Nanobody variants against toxin RelE

Target, toxin RelE from Pseudomonadota: MRIIAIKNLRDFWAQHPDAKVPLEAWIDEVKHADWKDAHDIKAKYRSASPVGNKRVVFNIKGNDYRLIVAVAYRFGAVYIKFIGTHAHYDKVDAETIEME

Starting nanobody, numbered sequentially along the chain: QVQLAETGGGLVQPGGARTLSCAASESISSFDVLGWYRQAPGKPRELVAEIFDDGTIKYGDSLKGRFTISRDNAANTVNLQMNNLAPEDTALYYCNAGRLRGGDEYDYWGQGTQVTVSS

Backbone model:
């Protein structure tokens, strides 16, 4: 999959250094993945949560961070929509949140 | 608000040919993907063919070689040429358009046109 807006992940781990290694591992996995549907995602990420609007929520570094992406399966692309702490995630709408 | 209208359905004999056409309420160039799906009674909806804005074409696994998708920008239509039709091709055929907005994919569907293949 192509990952759009990777800069937002780098900006996040610049302020949350313990997220760097887990996010780099996620980036590497996604770049080598060929996701056809949400079933393919859950095969690798059992705790991933598909939500409405073709979005998926990932757990990063256990339960510390949440990553929300929009998946354009027909286009082979993944769009970063949100990266934040678990507490910040509880305040957003995963289906509608946009990157700043 | 996007409306898609299918035409060209009807009754056809086995071995026959038919062209389906889909007209869009806005320019077909505004969509990132245009396609055709079908659904036979008691079966899930399946991809027949889709064409991307870069000209990439994908066909359903069992349909390659008999069906051809094309765009007609002058007529503002997406067309499906179907050849060597068989009874198993009997289905309701739907036009579909997809568009990315801020990285989210939005889909639009027509009401469908029935194709019936019988002797």
């Amino acid at each position: 999959m192509r990952i759009i807006a990777i800069k937002n992940l780098r900006d996040f781990w610049a302020q949350h250094p313990d997220a760097k290694v887990p996010l780099e591992a996620w980036i590497d996995e996604v770049k080598h993945a060929d996701w056809k549907d949400a079933h393919d995602i859950k095969a690798k990420y059992r705790s991933a949560s598909p939500v409405g609007n073709k979005r998926v929520v990932f757990n990063i570094k256990g339960n510390d961070y949440r990553l929300i992406v929009a998946v354009a399966y027909r286009f082979g692309a993944v769009y970063i929509k949100f990266i934040g702490t678990h507490a910040h995630y509880d305040k957003v709408d995963a289906e509608t949140i946009e990157m700043e | 608000q996007v409306q898609l209208a299918e035409t060209g359905g009807g009754l056809v004999q086995p071995g026959g040919a038919r062209t389906l056409s889909c007209a869009a309420s806005e320019s077909i160039s505004s969509f990132d993907v245009l396609g055709w799906y079908r659904q036979a009674p008691g079966k899930p909806r399946e991809l027949v063919a889709e064409i991307f804005d870069d000209g990439t074409i994908k066909y359903g696994d069992s349909l390659k070689g008999r069906f051809t998708i094309s765009r007609d920008n002058a007529a503002n239509t997406v067309n499906l040429q179907m050849n060597n039709l068989a009874p198993e091709d009997t289905a309701l055929y739907y036009c579909n358009a997809g568009r990315l907005r801020g990285g989210d994919e939005y889909d639009y569907w027509g009401q469908g046109t029935q194709v019936t293949v019988s002797s």

Every structure and binding outcome here is a prediction from a modeled interface, not a measurement.

What I57L/G102R does, basically, is reduce predicted binding. Binder I57 in CDR2 has no steady contact with RelE, while G102 in CDR3 hydrogen-bonds through its backbone to target K81. The variant cannot be placed reliably on the target, so its contacts do not show which change is responsible. The starting design remains the parent sequence.

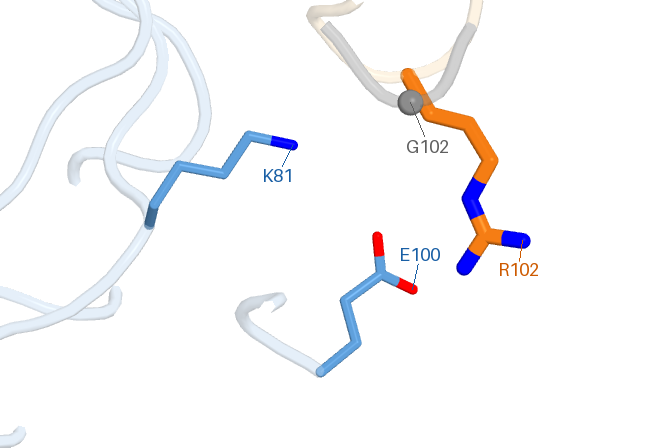
G102R with target K81 and E100, with the old side chain in gray, the new one in orange and target residues in blue. Only one of the repeated predictions is pictured each time, with dashes for its possible hydrogen bonds; the discussion ignores those that don't recur across predictions.

What the F52W/G102R variant does to predicted binding, relative to the parent sequence, is reduce it. Binder F52 in CDR2 rests against R74 and F75 on a target helix. The changes enlarge that ring and replace the flexible glycine bonded to target K81. No dependable pose emerges, their effects cannot be separated, and the variant is dropped.

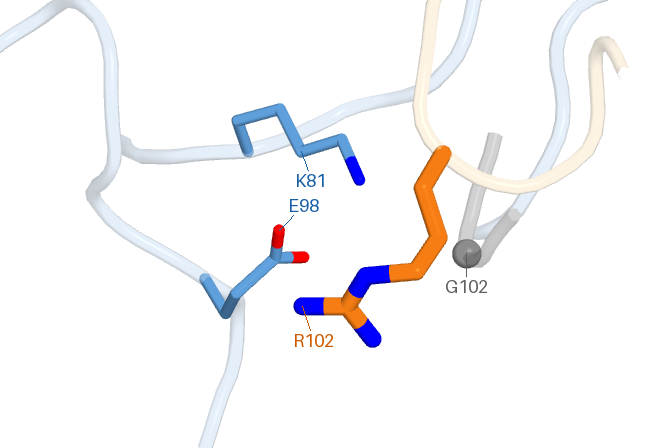
G102R laid onto the parent pose, with target K81 and E98.

Two changes are made to the binder: L100I/D104W. The predicted outcome for binding is a decline. In CDR3, L100 lies against target F75, and D104 forms a hydrogen bond to target N53 and salt bridges to R55 and K81. Tryptophan cannot supply those charge pairs, which may be why the variant finds no clear placement. The parent sequence stays.

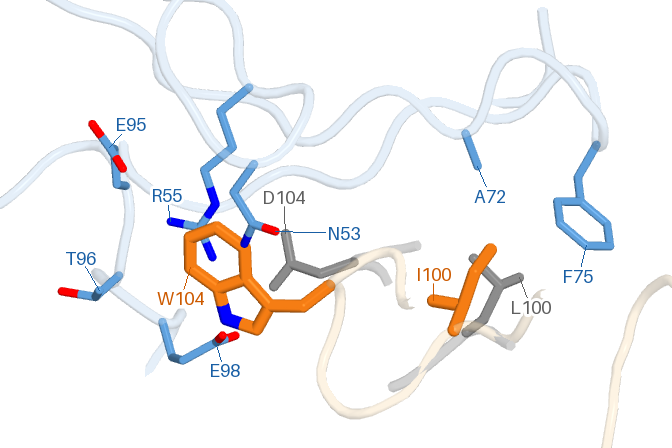
L100I/D104W laid onto the parent pose, with target residues including N53, R55, F75 and E98.

What D32N/F52W does is boost predicted binding by a wide margin. In CDR1, N32 lies against target F75 as the aspartate did, and W52 keeps the old ring's contacts with target R74 and F75. Binder E105 gains packing against target K54, while binder V33 loses its contact with F75. A neutral amide may sit more comfortably than a charge beside the phenyl ring, and an indole offers more surface, but neither change is tested alone. This variant becomes the parent sequence.

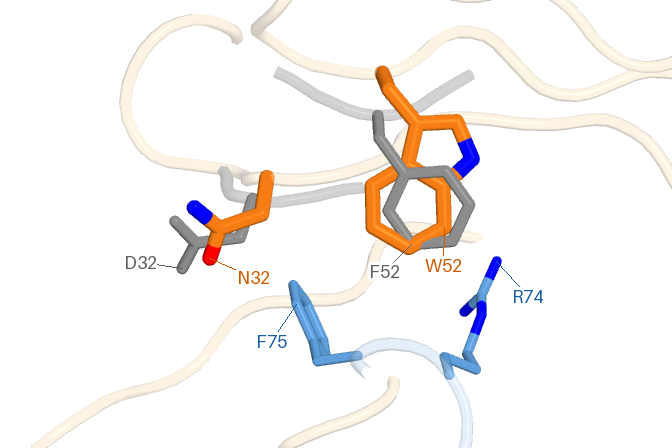
D32N/F52W with target R74 and F75.

Relative to the new parent sequence, the L100Y/D104H variant greatly reduces predicted binding. In the parent, L100 nestles against target F75 and Y79, and D104 pairs with target R55 and K81. The variant has no trustworthy pose. Mostly neutral histidine would give up the salt bridges, and tyrosine may be too large for the leucine's place. Neither change is kept.

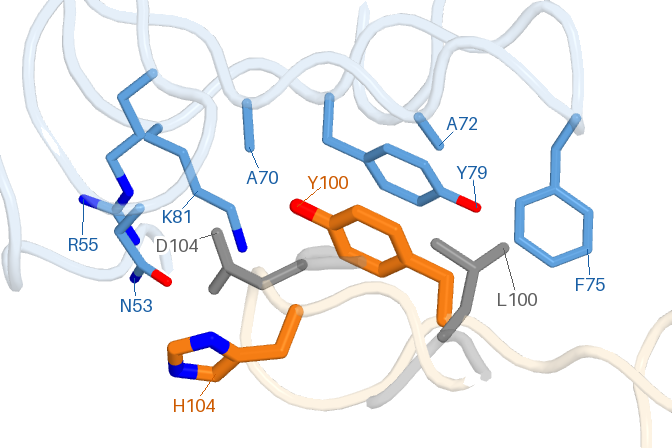
L100Y/D104H with target residues including R55, F75, Y79 and K81.

The binder receives L100I/E105R, and the outcome is a steep decline in predicted binding. Binder E105 fits among target K54, A72, R74 and F75, forming a salt bridge with K54 and a hydrogen bond to the Y73 backbone. Arginine would bring positive charge into this basic patch, and isoleucine would reshape the contact with target F75 and Y79. Either could account for the uncertain placement, and the variant is discarded.

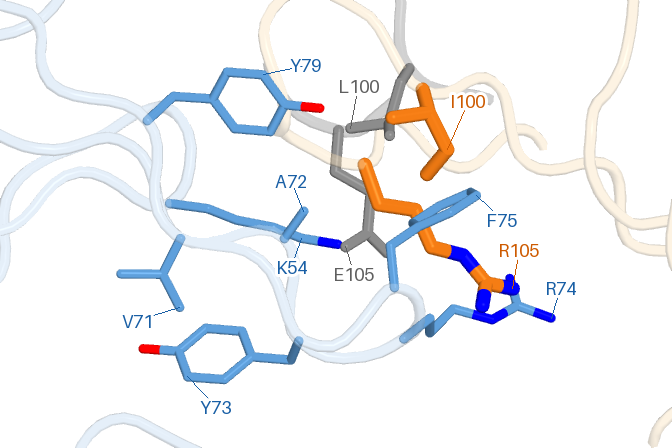
L100I/E105R laid onto the parent pose, with target residues including K54, Y73, R74, F75 and Y79.

What N32H/V33A does, basically, is cut predicted binding sharply. These CDR1 neighbors cover the target helix, N32 against F75 and V33 against R74. Histidine adds bulk at one position while alanine removes it at the other, possibly spoiling the fit, though there is no reliable model of the new contacts. The parent sequence is unchanged.

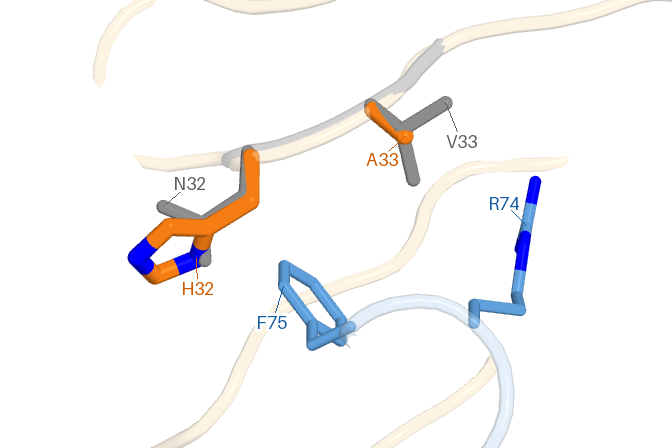
N32H/V33A laid onto the parent pose, with target R74 and F75.

What the L100F/Y106F variant does to predicted binding is lower it far below that of the parent sequence. Binder Y106 only grazes target N53, whereas L100 sits against target F75 and Y79. A rigid ring may fit there less well than leucine, even though both are hydrophobic. With the pose unresolved, the loss of the Y106 hydroxyl cannot be excluded as a cause. Both changes are dropped.

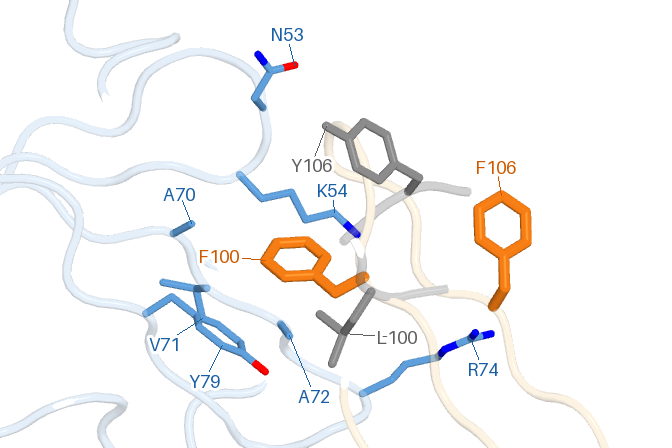
L100F/Y106F with target residues including N53, K54, A72, R74 and Y79.

The changes N96I/Y106L are made to the binder. The predicted outcome for binding is a large decline. N96, at the base of CDR3, hydrogen-bonds to target R74, which an isoleucine side chain cannot do, and leucine replaces the ring that brushes target N53. The lost hydrogen bond is a plausible cause, but the variant has no settled pose to confirm it and is set aside.

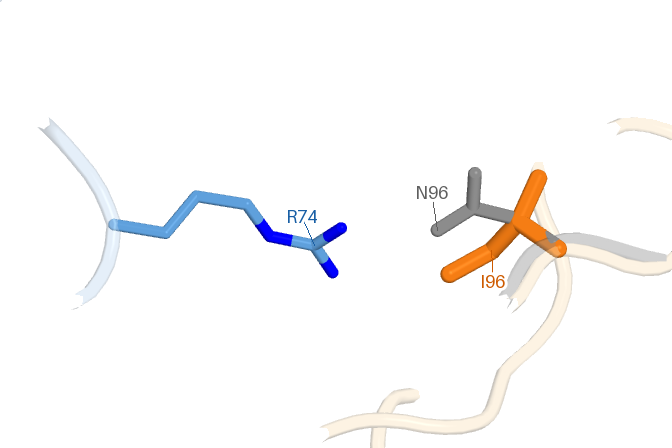
N96I laid onto the parent pose, with target R74.

What G102E/Y106Q does is weaken predicted binding greatly. The parent has a backbone hydrogen bond from G102 to target K81 and a glancing contact from Y106 to target N53, while the variant cannot be positioned with confidence. Glutamate might seem a match for K81, but the acidic target E98 is also in this region and could repel it. The share due to Y106Q is unknown, and the parent sequence stands.

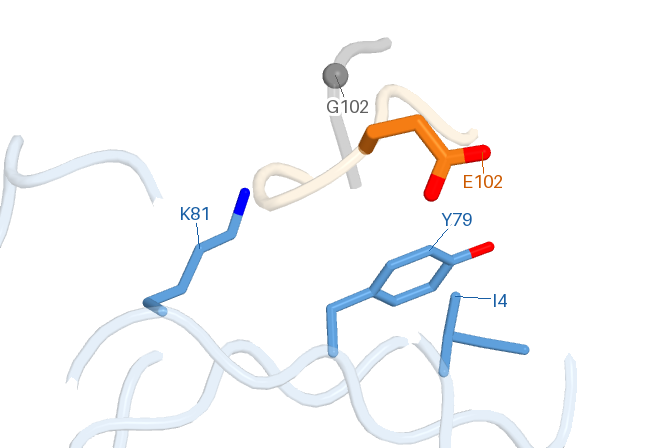
G102E laid onto the parent pose, with target I4, Y79 and K81.

Compared with the parent sequence, the E50D/G102K variant reduces predicted binding. Binder E50 in CDR2 forms a salt bridge with target R74. In the variant the pose shifts, and the shorter D50 pairs with target R2. Binder K102 merely brushes target N53, without the backbone bond to K81. Binder V33 and W52 leave target R74, with V33 reaching F75 and W52 reaching I4 and A77, and binder N32 loses F75. The new contacts apparently do not make up for those lost, and the variant is not kept.

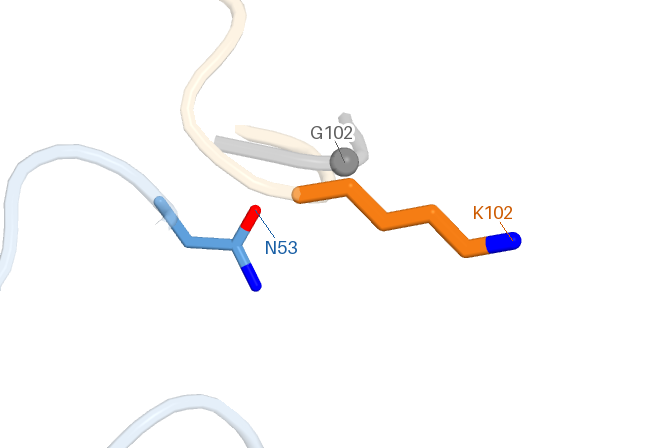
G102K with target N53, with the parent binder laid onto the new pose.

Two changes are made to the binder: V33I/G98A. The predicted outcome for binding is an improvement. V33 contacts only target R74, whereas I33, larger by one carbon, reaches both R74 and F75. Binder A98 skims R74 much as the glycine did, and W52 loses its packing on that arginine. Fuller coverage of the helix by I33 may explain the gain, though alanine could also steady CDR3. Both changes enter the parent sequence.

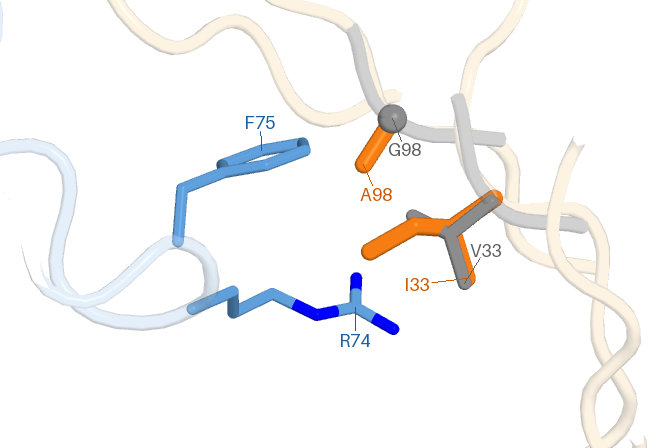
V33I/G98A with target R74 and F75.

What N32S/R99I does, basically, is reduce predicted binding severely. Binder N32 leans on target F75, which binder R99 only just reaches. Serine may be too small to maintain that packing, and a branched hydrophobic residue at 99 could alter the shape of CDR3. No credible pose is available to distinguish these ideas, and the variant is dropped.

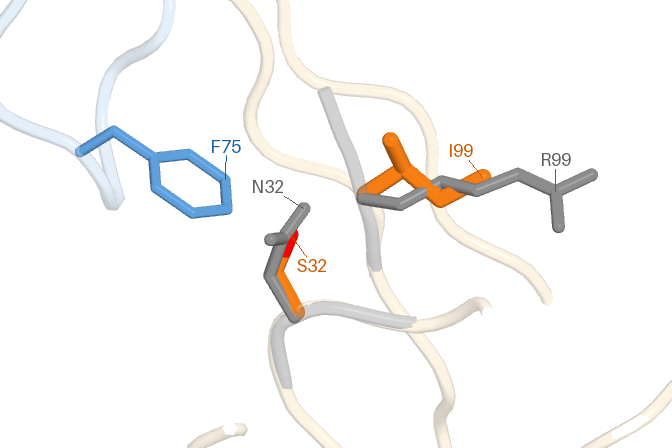
N32S/R99I laid onto the parent pose, with target F75.

What the E105K/D107N variant does to predicted binding, relative to the parent sequence, is reduce it greatly. Binder E105 pairs with target K54 and hydrogen-bonds to the backbone of Y73 and R74, while binder D107 forms salt bridges with K54 and R74. Reversing one charge and neutralizing the other probably removes much of the attraction to this patch. The variant has no clear placement and is discarded.

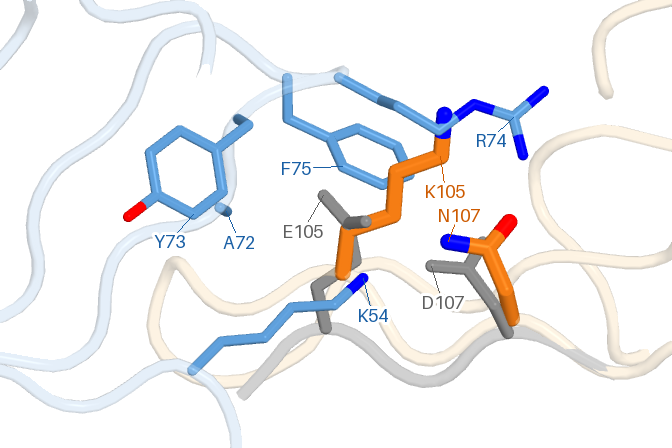
E105K/D107N laid onto the parent pose, with target K54, A72, Y73, R74 and F75.

The binder receives G103F/E105Q, and the outcome is a large drop in predicted binding. G103 passes lightly over target A70, Y79 and K81, where a phenyl ring may lack room. Glutamine keeps roughly the shape of E105 but cannot form its salt bridge with target K54. Crowding or lost charge could each leave the pose undefined, as it is here. The parent sequence stays.

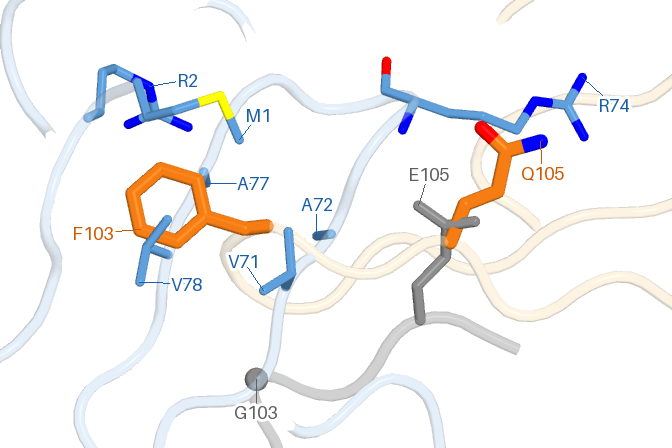
G103F/E105Q laid onto the parent pose, with target residues including V71, A72, R74 and A77.

What D104R/E105D does is lower predicted binding sharply. Arginine puts a positive charge where binder D104 pairs with target R55 and K81. Aspartate keeps the charge at binder position 105 but may be too short to reach both target K54 and the helix backbone. These remain inferences, since the variant cannot be placed reliably, and neither change is retained.

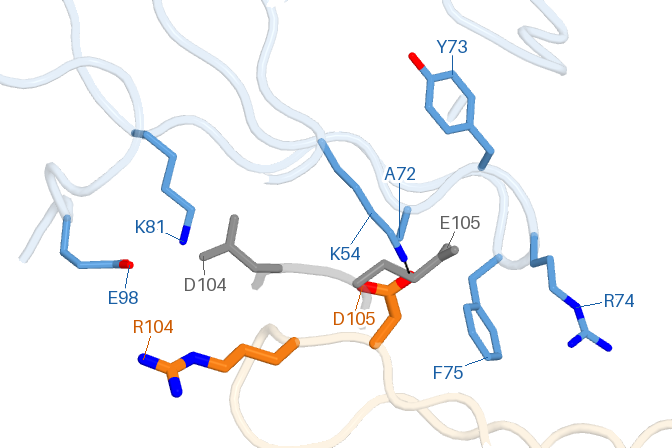
D104R/E105D with target residues including K54, Y73, R74, K81 and E98.

Relative to the parent sequence, the D53S/G102R variant improves predicted binding. Binder R102 keeps the backbone hydrogen bond to target K81 and adds packing and a salt bridge with target E98. Binder position 53 has no steady contact before or after. The new charge pair is the likeliest explanation, but G102R also appears in two earlier variants that fared worse, so its value may depend on the surrounding sequence, and D53S may contribute indirectly. This variant becomes the parent sequence.

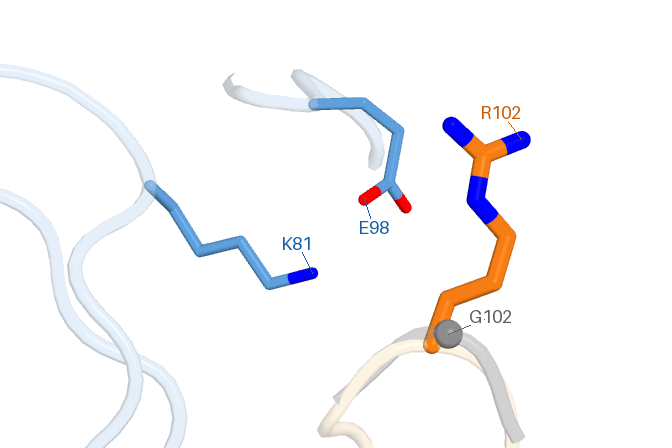
G102R with target K81 and E98.

The changes E105V/Y106E are made to the binder. The predicted outcome for binding is a steep decline. Valine can make neither the salt bridge from E105 to target K54 nor its hydrogen bonds to the Y73 and R74 backbone. A glutamate one position along, where Y106 only skims target N53, apparently does not compensate. No dependable pose is found, and the variant is dropped.

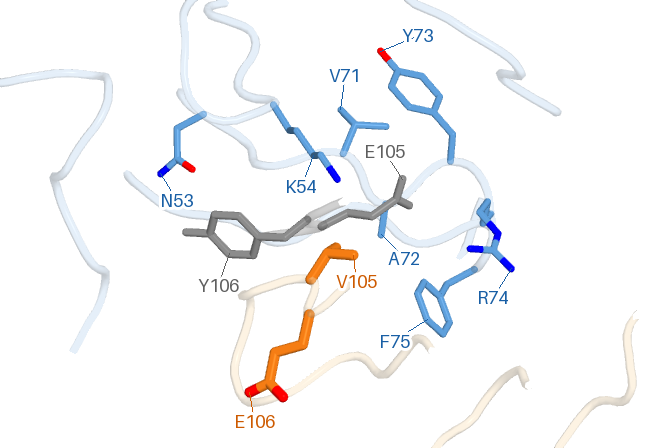
E105V/Y106E with target residues including N53, K54, Y73, R74 and F75.

What N96D/A98Q does, basically, is reduce predicted binding by a large margin. Binder Q98 now presses against target R74, which alanine hardly reached, but D96 loses the hydrogen bond that N96 made to this arginine, and binder D107 loses its salt bridge to it. The glutamine may crowd R74 away from its polar partners, although the added charge at 96 could also disturb them. The parent sequence is retained.

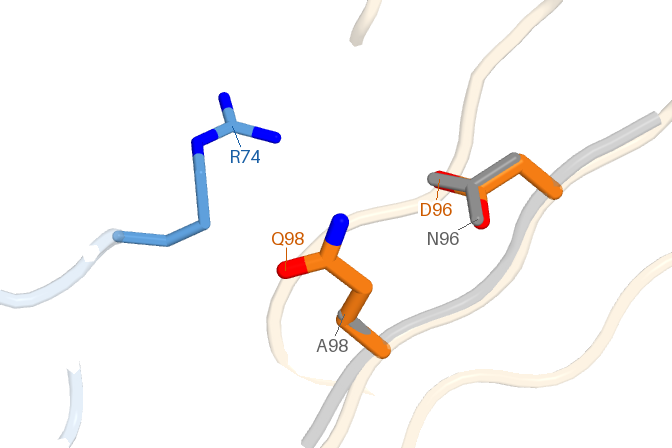
N96D/A98Q with target R74.

The best design overall carries D32N/V33I/F52W/D53S/G98A/G102R. It is predicted to bind far better than the starting nanobody, with moderate confidence in the modeled interface.

Final sequence: QVQLAETGGGLVQPGGARTLSCAASESISSFNILGWYRQAPGKPRELVAEIWSDGTIKYGDSLKGRFTISRDNAANTVNLQMNNLAPEDTALYYCNAARLRRGDEYDYWGQGTQVTVSS

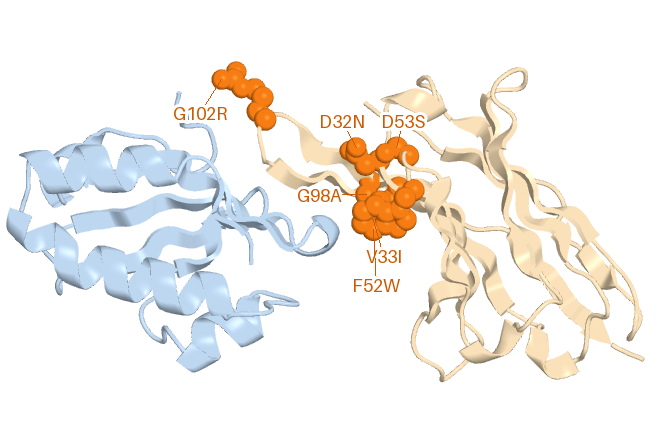
The whole final complex, with RelE in pale blue, the nanobody in pale orange and side chains that differ from the start as orange spheres.

The predictions favor a binder that meets RelE's basic residues with acidic side chains. Glutamate at binder position 105 reaches both target K54 and the backbone of Y73 and R74. Binder D107 pairs with target K54 and R74, and D104 with target R55. Target R74 is also held by a salt bridge from binder E50 and a hydrogen bond from binder N96. Positive charge finds a place at binder position 102, where arginine pairs with target E98 in the final sequence, though variants carrying it on the starting sequence do not benefit.

Around target F75, the predictions favor closely fitted, uncharged side chains: asparagine at binder position 32, isoleucine at 33, tryptophan at 52 and leucine at 100. They disfavor variants that remove or reverse the CDR3 acidic charges, shorten E50 or E105, replace N96, exchange L100 for isoleucine or an aromatic residue, or put a large side chain at 98 or 103. Because every variant combines two changes, these preferences for single positions are inferred from the pairs and their contacts.